The target is cytosolic iron-sulfur assembly component 2B.

Target sequence: MVGGSQLENANPLIYRRAGERQVTAQEEDEDAPDRIDDREIFDLIRCINDPEHPLTLEELNVVEEIRVKVSDEESTVAVEFTPTIPHCSMATLIGLSIKVKLLRSLAERFKVDVHITPGTHASEHAVNKQLADTERVAAALENSHLLEVVNQCLSARSSA

Starting minibinder sequence: NLDNLSEEELYEILKAIMLLFRDEFGEEEMEEMIEEIMEEFRGGVSARRVIINFFPSLDPRAQ

This is the structural model for those sequences.
């Protein structure tokens, strides 16, 4: 396909889009955007360590794939997490760890929402408010020792 | 690293946590709450546990 007189341009826009949509031959290599789905988000957060137990958030059922909602088109990720008991003192720290992991792992265009599964924690509204304020979270994490607490939750046991 | 924190370093961590709760407590109130939990550290509770225990002390409905 040449553009005889070199009129190649009329196509670029549509060809790339069409290739993305359905054409089989371009397989996976065809300018497909890096798509993020709920399984990939779950895979990022499932191995985060609980602050109190030698167990991961997945092993404690604090995070579940079905409670992860991703829209790559809208650049949004929402994670509901369920503290192990209604008065779990770790809820904010767990939510911080999830939010930090996702913010570090995802393109800047993604809006990350981390909140408690409704009805599962006594301080649900306070914790959700704290986690929703990304700038306040960032300000708190300017303290390098608090950030280290979070990073320990994000690190494999070998960080010990 | 959390095993070797000084009282001052731990205090700064607790203040950083309180930034998340600034809408719920005044500055002096927050300092008093921090000092209360610092007594656990002085009593031998690990810094990690003190940090973790600080979150429930901020629950206005807890006790």
């Amino acid at each position: 396909m040449v553009g005889g007189s070199q009129l190649e341009n009329a196509n670029p826009l549509i060809y790339r889009r069409a290739g993305e949509r359905q054409v089989t031959a371009q397989e996976e290599d065809e300018d497909a955007p890096d798509r993020i789905d709920d399984r990939e988000i779950f895979d990022l957060i499932r191995c985060i360590n609980d602050p109190e137990h030698p167990l991961t958030l997945e092993e404690l059922n604090v995070v579940e794939e079905i409670r992860v909602k991703v829209s790559d088109e809208e650049s949004t990720v929402a994670v509901e997490f369920t503290p192990t008991i209604p008065h779990c003192s770790m809820a904010t720290l767990i939510g911080l760890s999830i939010k930090v992991k996702l913010l570090r792992s995802l393109a800047e265009r993604f809006k990350v929402d981390v909140h408690i599964t409704p009805g599962t924690h006594a301080s649900e509204h306070a914790v959700n408010k704290q986690l929703a304020d990304t700038e306040r979270v960032a300000a708190a994490l300017e303290n390098s020792h608090l950030l280290e607490v979070v990073n320990q939750c994000l690190s494999a046991r070998s960080s010990a | 690293n959390l095993d070797n924190l000084s009282e001052e370093e731990l205090y700064e961590i607790l203040k950083a946590i309180m930034l998340l709760f600034r809408d719920e407590f005044g500055e002096e109130e927050m300092e008093e709450m921090i000092e209360e939990i610092m007594e656990e550290f002085r009593g031998g509770v690990s810094a990690r546990r003190v940090i973790i225990n600080f979150f429930p002390s901020l629950d206005p409905r807890a006790q």

Every structure and outcome here reflects a computed view of the interface, not a laboratory measurement.

## Mutant 1: R48Y

In a word, the prediction for R48Y is "better". On binder helix 3, R48 hydrogen-bonds to the backbone of target P51, whereas Y48 lies against target V149 and Q152. A broad ring probably gains more from covering this patch than a flexible arginine gains from its bond. This mutant becomes the reference, the design that new mutants are built on and compared with.

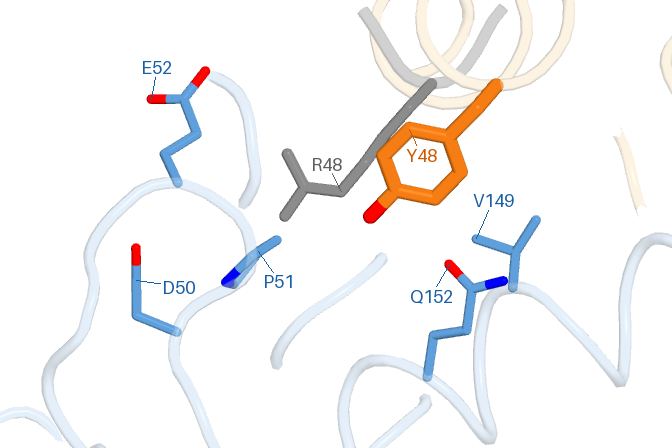
R48Y near target P51, V149 and Q152, with the old side chain gray, the new one orange and target residues blue. These views use one predicted model apiece and draw its polar contacts as dashes; the text counts only contacts that most of the models share.

## Mutant 2: L19I, I52K, P56A

When it comes to L19I, I52K and P56A, predicted binding stays about where it was. On helix 1, I19 keeps leucine's contacts with target A139 and A140 and adds R136. On helix 3, K52 still meets target M90, but A56 gives up proline's packing on target S89 and M90. Gains and losses may cancel, and the reference is unchanged.

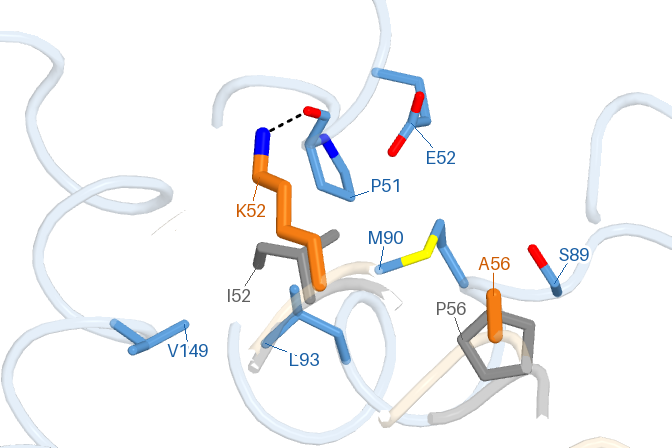
I52K and P56A with target E52, S89, M90 and L93.

## Mutant 3: L19I, R22E, I52L

For the binder carrying L19I, R22E and I52L, modelled association is favored over the reference. R22 places a positive charge beside target R136, and E22 turns that repulsion into a salt bridge. I19 again adds packing on R136, though binder L20 loses it, and L52 keeps the contact with target M90. The charge reversal is a plausible cause, but it is not tested alone. All three mutations carry forward.

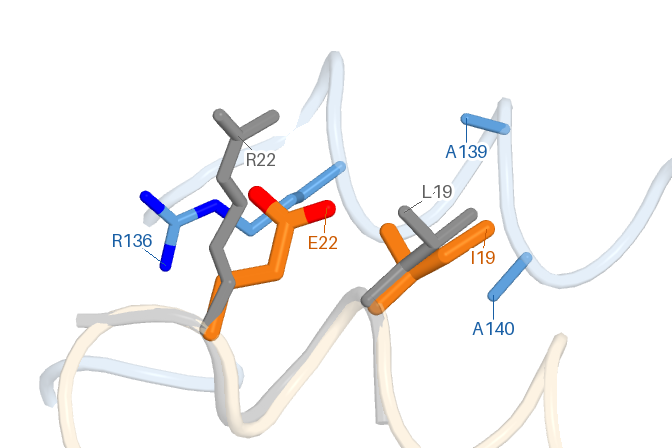
L19I and R22E with target R136, A139 and A140.

## Mutant 4: E9L, Y48F, R61K

Together, E9L, Y48F and R61K are a predicted loss for binding. L9 rests on target H145 as glutamate does, but F48 only grazes target V149 and Q152, and K61 loses arginine's hold on target A122. Binder L2 and L5 also slip off target H145. The cost cannot be assigned to one mutation, and none is kept.

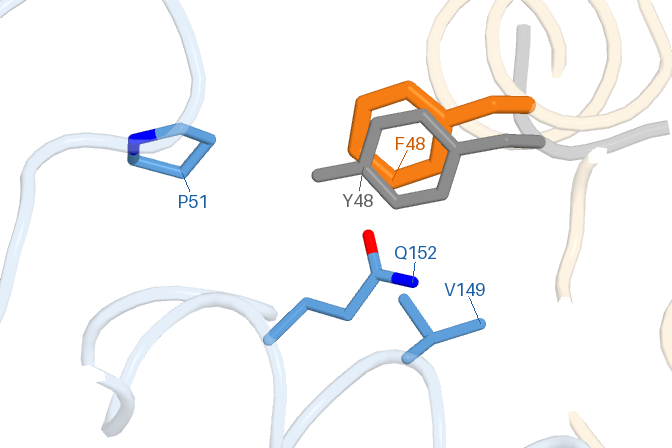
Y48F with target P51, V149 and Q152.

## Mutant 5: F21Y, D23E, Y48Q

The computed verdict on F21Y, D23E and Y48Q is "worse". Y21 gains hydrogen bonds to target T92 and Q130, and E23 preserves the salt bridges to target K129 and R136. Q48 trades ring packing on target V149 and Q152 for a hydrogen bond to Q152. New polar bonds may not repay lost packing, since polar groups must shed water to form them. The reference stands.

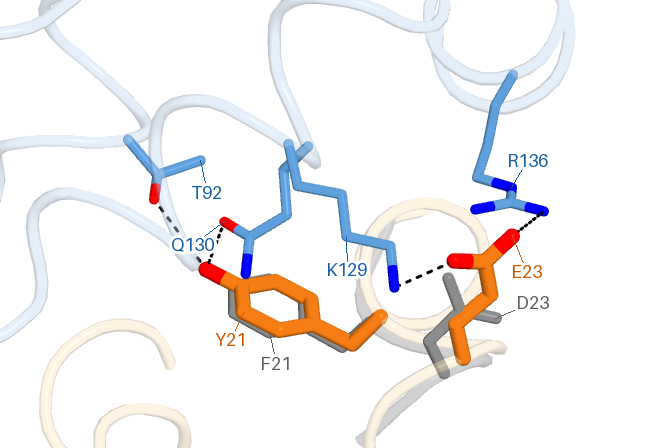
F21Y and D23E with target T92, K129, Q130 and R136.

## Mutant 6: I13A

With I13A, predicted binding gets better. I13 on helix 1 sits against target H145 and L146, which alanine scarcely reaches. Elsewhere, binder L20 regains target R136, and binder E24 hydrogen-bonds to target Q130. Removing bulk may let the helix settle more comfortably. I13A joins the reference.

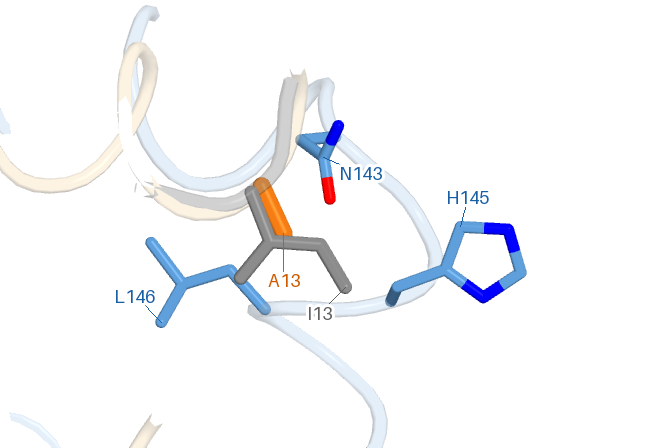
I13A with target N143, H145 and L146.

## Mutant 7: P60R

For the P60R binder, predicted association is on par with the reference. P60, in the loop after helix 3, only brushes target S123, and arginine finds no lasting partner. The position seems to contribute little, and proline stays.

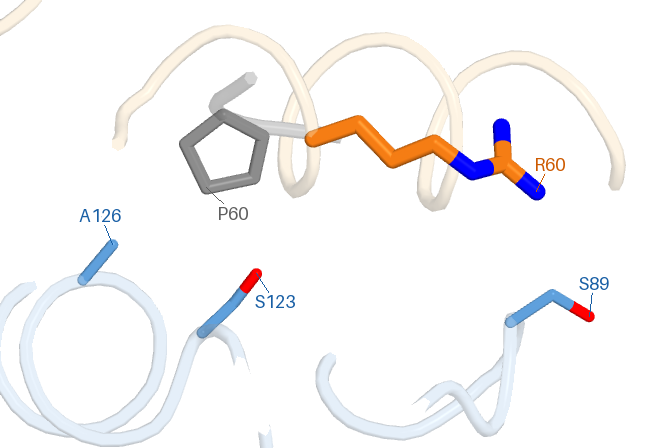
P60R with target S89, S123 and A126.

## Mutant 8: F21Y, I51M, P56A

Combining F21Y, I51M and P56A is a large loss for predicted binding. In the reference, F21 meets target Q130, I51 meets target V149, and P56 meets target S89 and M90. The mutant cannot be placed reliably on the target, so there are no new contacts to show which change matters. All three are dropped.

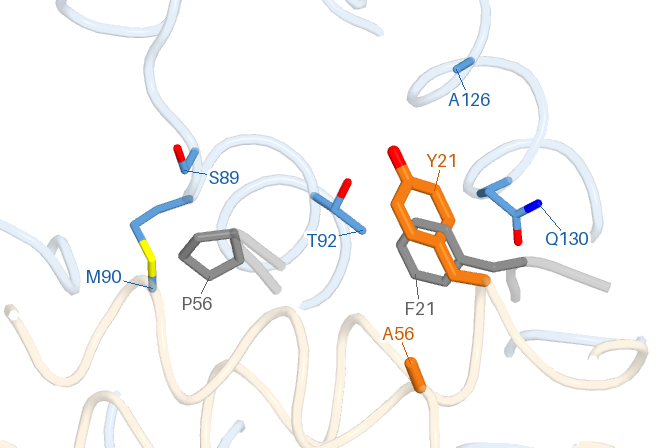
F21Y and P56A with target S89, M90, T92 and Q130.

## Mutant 9: P60K

One word sums up the prediction for P60K: neutral. Lysine replaces proline's faint touch on target S123 with no stable contact. Binder D59 loses its bond to S123 while binder F55 gains target L146, with no apparent net effect. The mutation is not kept.

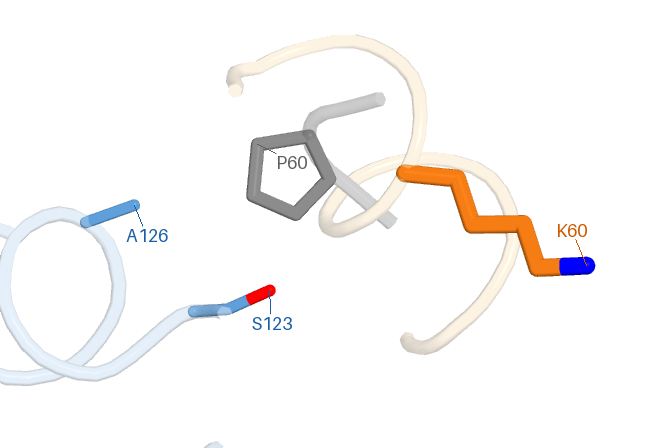
P60K with target S123 and A126.

## Mutant 10: I19Q

As for I19Q, modelled binding gets worse. Isoleucine covers target R136, A139 and A140, while glutamine only skims them. Alanine methyl groups and an arginine's carbon stem make a nonpolar surface, which likely suits a hydrophobic side chain better than an amide. I19 stays.

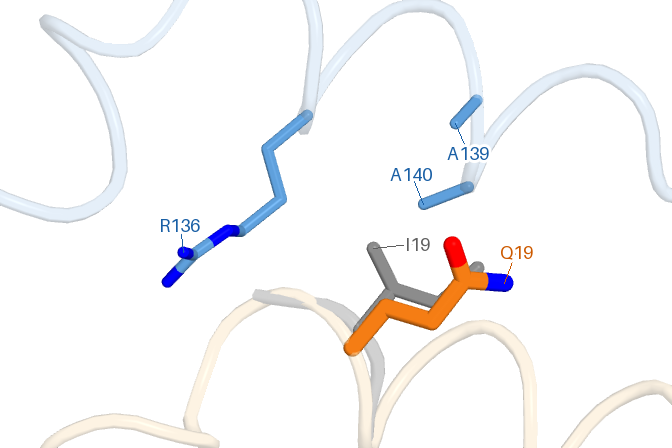
I19Q with target R136, A139 and A140.

## Mutant 11: I17R

For the binder carrying I17R, computed association is strongly disfavored relative to the reference. I17 on helix 1 presses against target L146, and with arginine no dependable binding arrangement emerges. A long, charged side chain is probably hard to bury against leucine. I17 is retained.

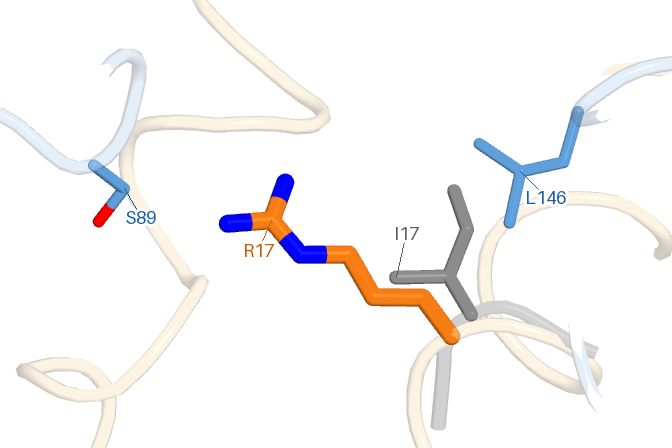
I17R with target S89 and L146.

## Mutant 12: F21L

F21L is a major predicted loss for binding. The F21 ring lies on target Q130, whereas the leucine mutant's placement is uncertain. Both residues are hydrophobic, so the ring's size and flat shape may be what counts, either at the interface or within the binder's fold. F21 stays.

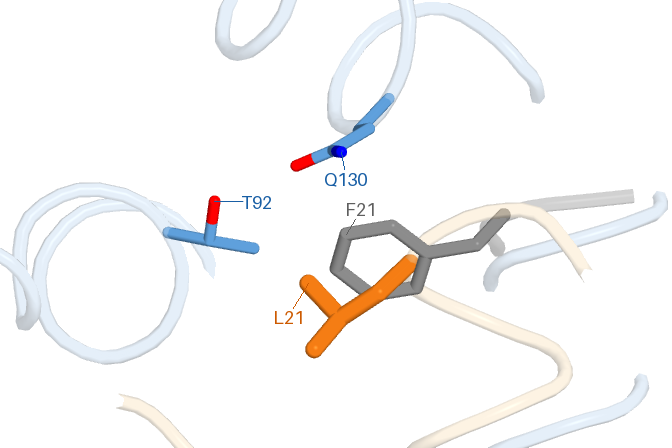
F21L with target T92 and Q130.

## Mutant 13: F55Y

In short, F55Y is predicted to be far worse. F55 on helix 3 nestles among target T92, L93 and L96, but tyrosine keeps only T92. The added hydroxyl probably fits poorly beside the leucines, whose side chains offer it no hydrogen bond. The reference keeps F55.

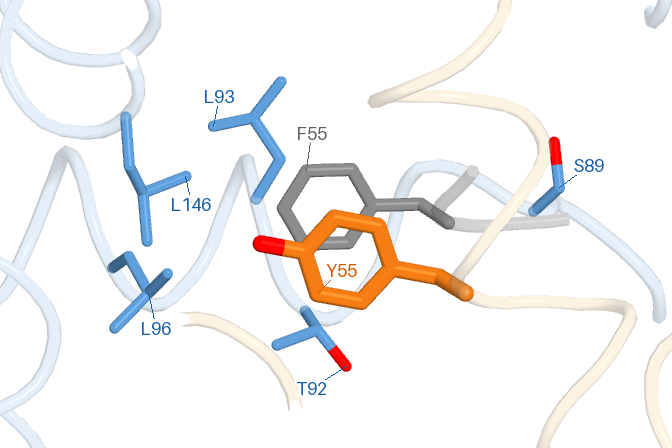
F55Y with target T92, L93, L96 and L146.

## Mutant 14: E9G

With E9G, expected binding gets weaker. Glutamate and glycine both make only marginal contact with target H145, so the contacts do not explain the result. Glycine's flexibility might destabilize helix 1. E9 remains.

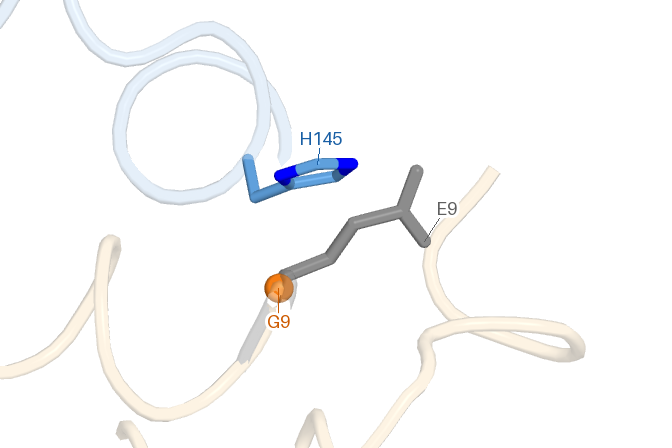
E9G with target H145.

## Mutant 15: D59E

For the D59E binder, modelled association is less favorable than for the reference. D59, in the binder's C-terminal loop, hydrogen-bonds to target S123, while glutamate merely grazes S123 and target H87. The charge is unchanged, which suggests that the extra length spoils the geometry. D59E is set aside.

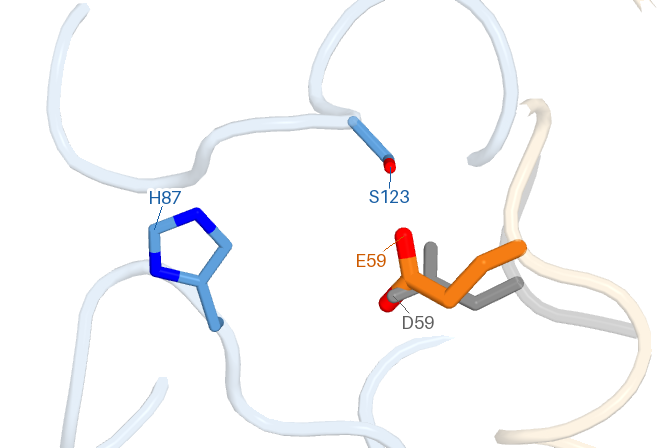
D59E with target H87 and S123.

## Mutant 16: P60E

P60E is predicted to be binding-neutral. Like proline, glutamate hardly engages target S123. Elsewhere, target K129 switches its salt bridge from binder D23 to E24. Both charges are tolerated at position 60, as expected of a side chain facing mostly solvent. The reference is unchanged.

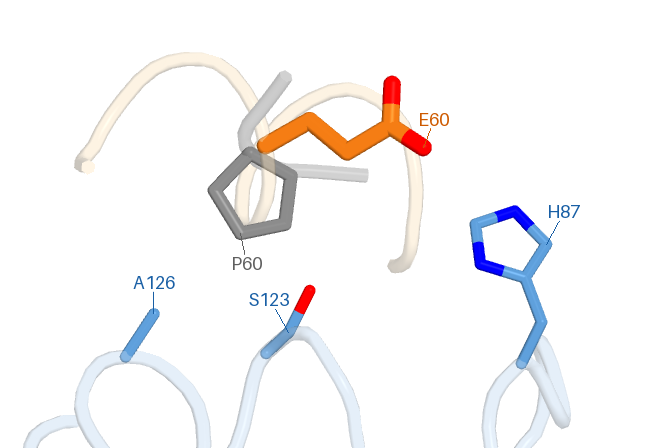
P60E with target H87, S123 and A126.

## Mutant 17: A62L

The one-word prediction for A62L is "better". Near the binder's C terminus, alanine has no consistent target contact, while leucine reaches target H87 and H121. Histidine rings offer flat faces for nonpolar packing, so leucine plausibly extends the interface. Binder L52 also takes over target L93 from F55, which gains target L146. A62L carries forward.

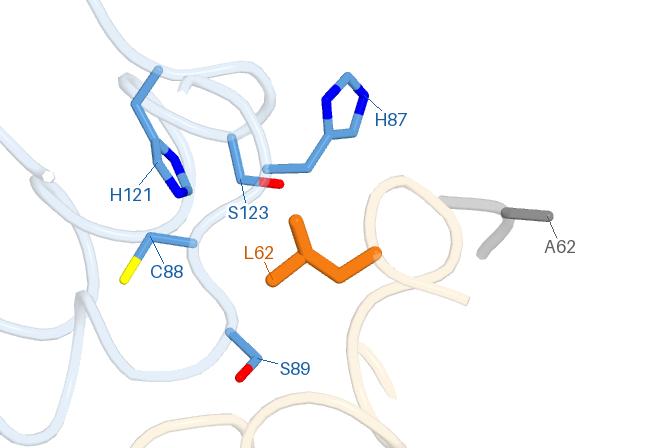
A62L near target H87 and H121, with the old binder laid onto the new pose.

## Mutant 18: P56A

When P56A comes alone, predicted binding gets worse. Proline's ring fits against target S89 and M90, which alanine only brushes. Binder L52 also loses M90, and binder D59 loses its bond to target S123, so proline may help position its neighbors. In mutant 2, the companion mutations or the different reference may mask this cost. P56 stays.

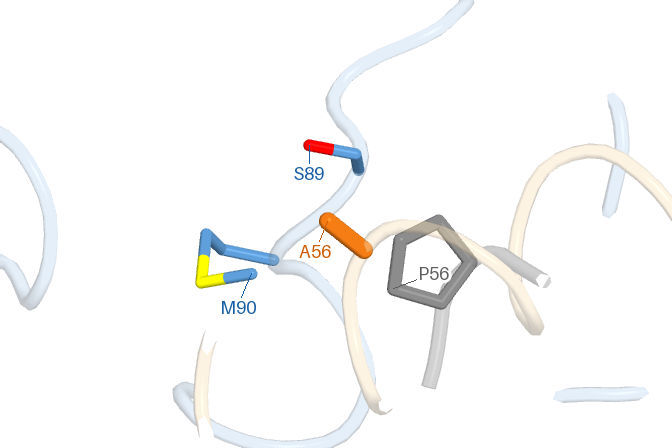
P56A with target S89 and M90.

## Mutant 19: D59N

For the binder carrying D59N, predicted association falls far below the reference. Asparagine abandons target S123, bonding instead to the backbone of target H87 and resting on S89. Binder F55 loses target L96 and L146, and binder R61 loses its packing on target A122. Taken with D59E, this suggests that both aspartate's charge and its length matter. D59 is retained.

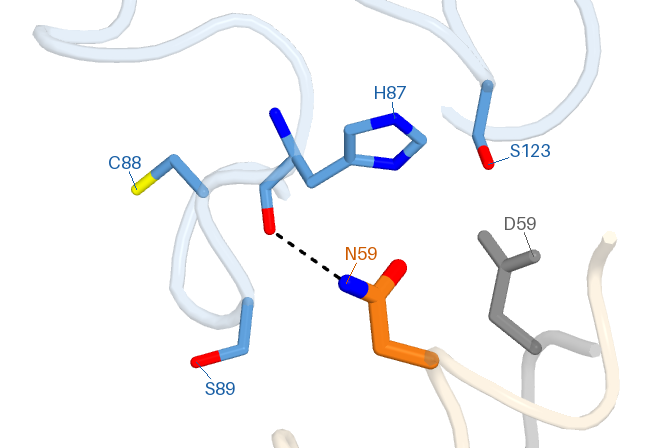
D59N with target H87, C88, S89 and S123.

## The final design

The best design is mutant 17, which carries I13A, L19I, R22E, R48Y, I52L and A62L. It is predicted to bind far better than the starting design, and its interface is modelled with confidence.

Final sequence: NLDNLSEEELYEALKAIMILFEDEFGEEEMEEMIEEIMEEFRGGVSAYRVILNFFPSLDPRLQ

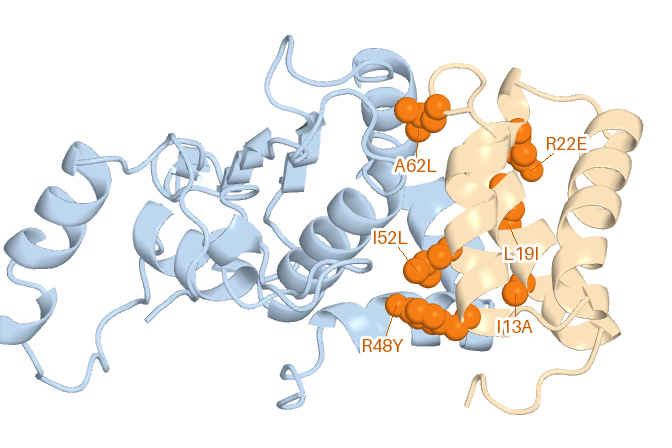
The whole final complex, with the target pale blue, the binder pale orange and side chains that differ from the start as orange spheres.

## What this target wants

The predictions favor a closely fitted hydrophobic center. On binder helix 1, that means I17 against target L146, I19 and L20 around target A140, and the F21 ring on target Q130, with a small residue at position 13. On helix 3, it means Y48 over target V149 and Q152, L52 and P56 around target M90, and F55 among target T92, L96 and L146. A leucine at binder position 62 extends the packing to target H87 and H121.

Around this center, the predictions favor complementary polar groups: acidic binder residues at 22 and 23 facing target R136 and K129, and a short, charged aspartate at 59 for target S123. Binder R49 pairs with target E52, though no mutant tests it, and binder position 60 accepts either charge without benefit.

They disfavor arginine at binder position 17, glutamine at 19, a hydroxyl on F55, glycine at 9, and trimming P56 to alanine. Even conservative-looking swaps such as F21L, D59E and D59N weaken predicted binding, so close chemical resemblance is not enough at these positions.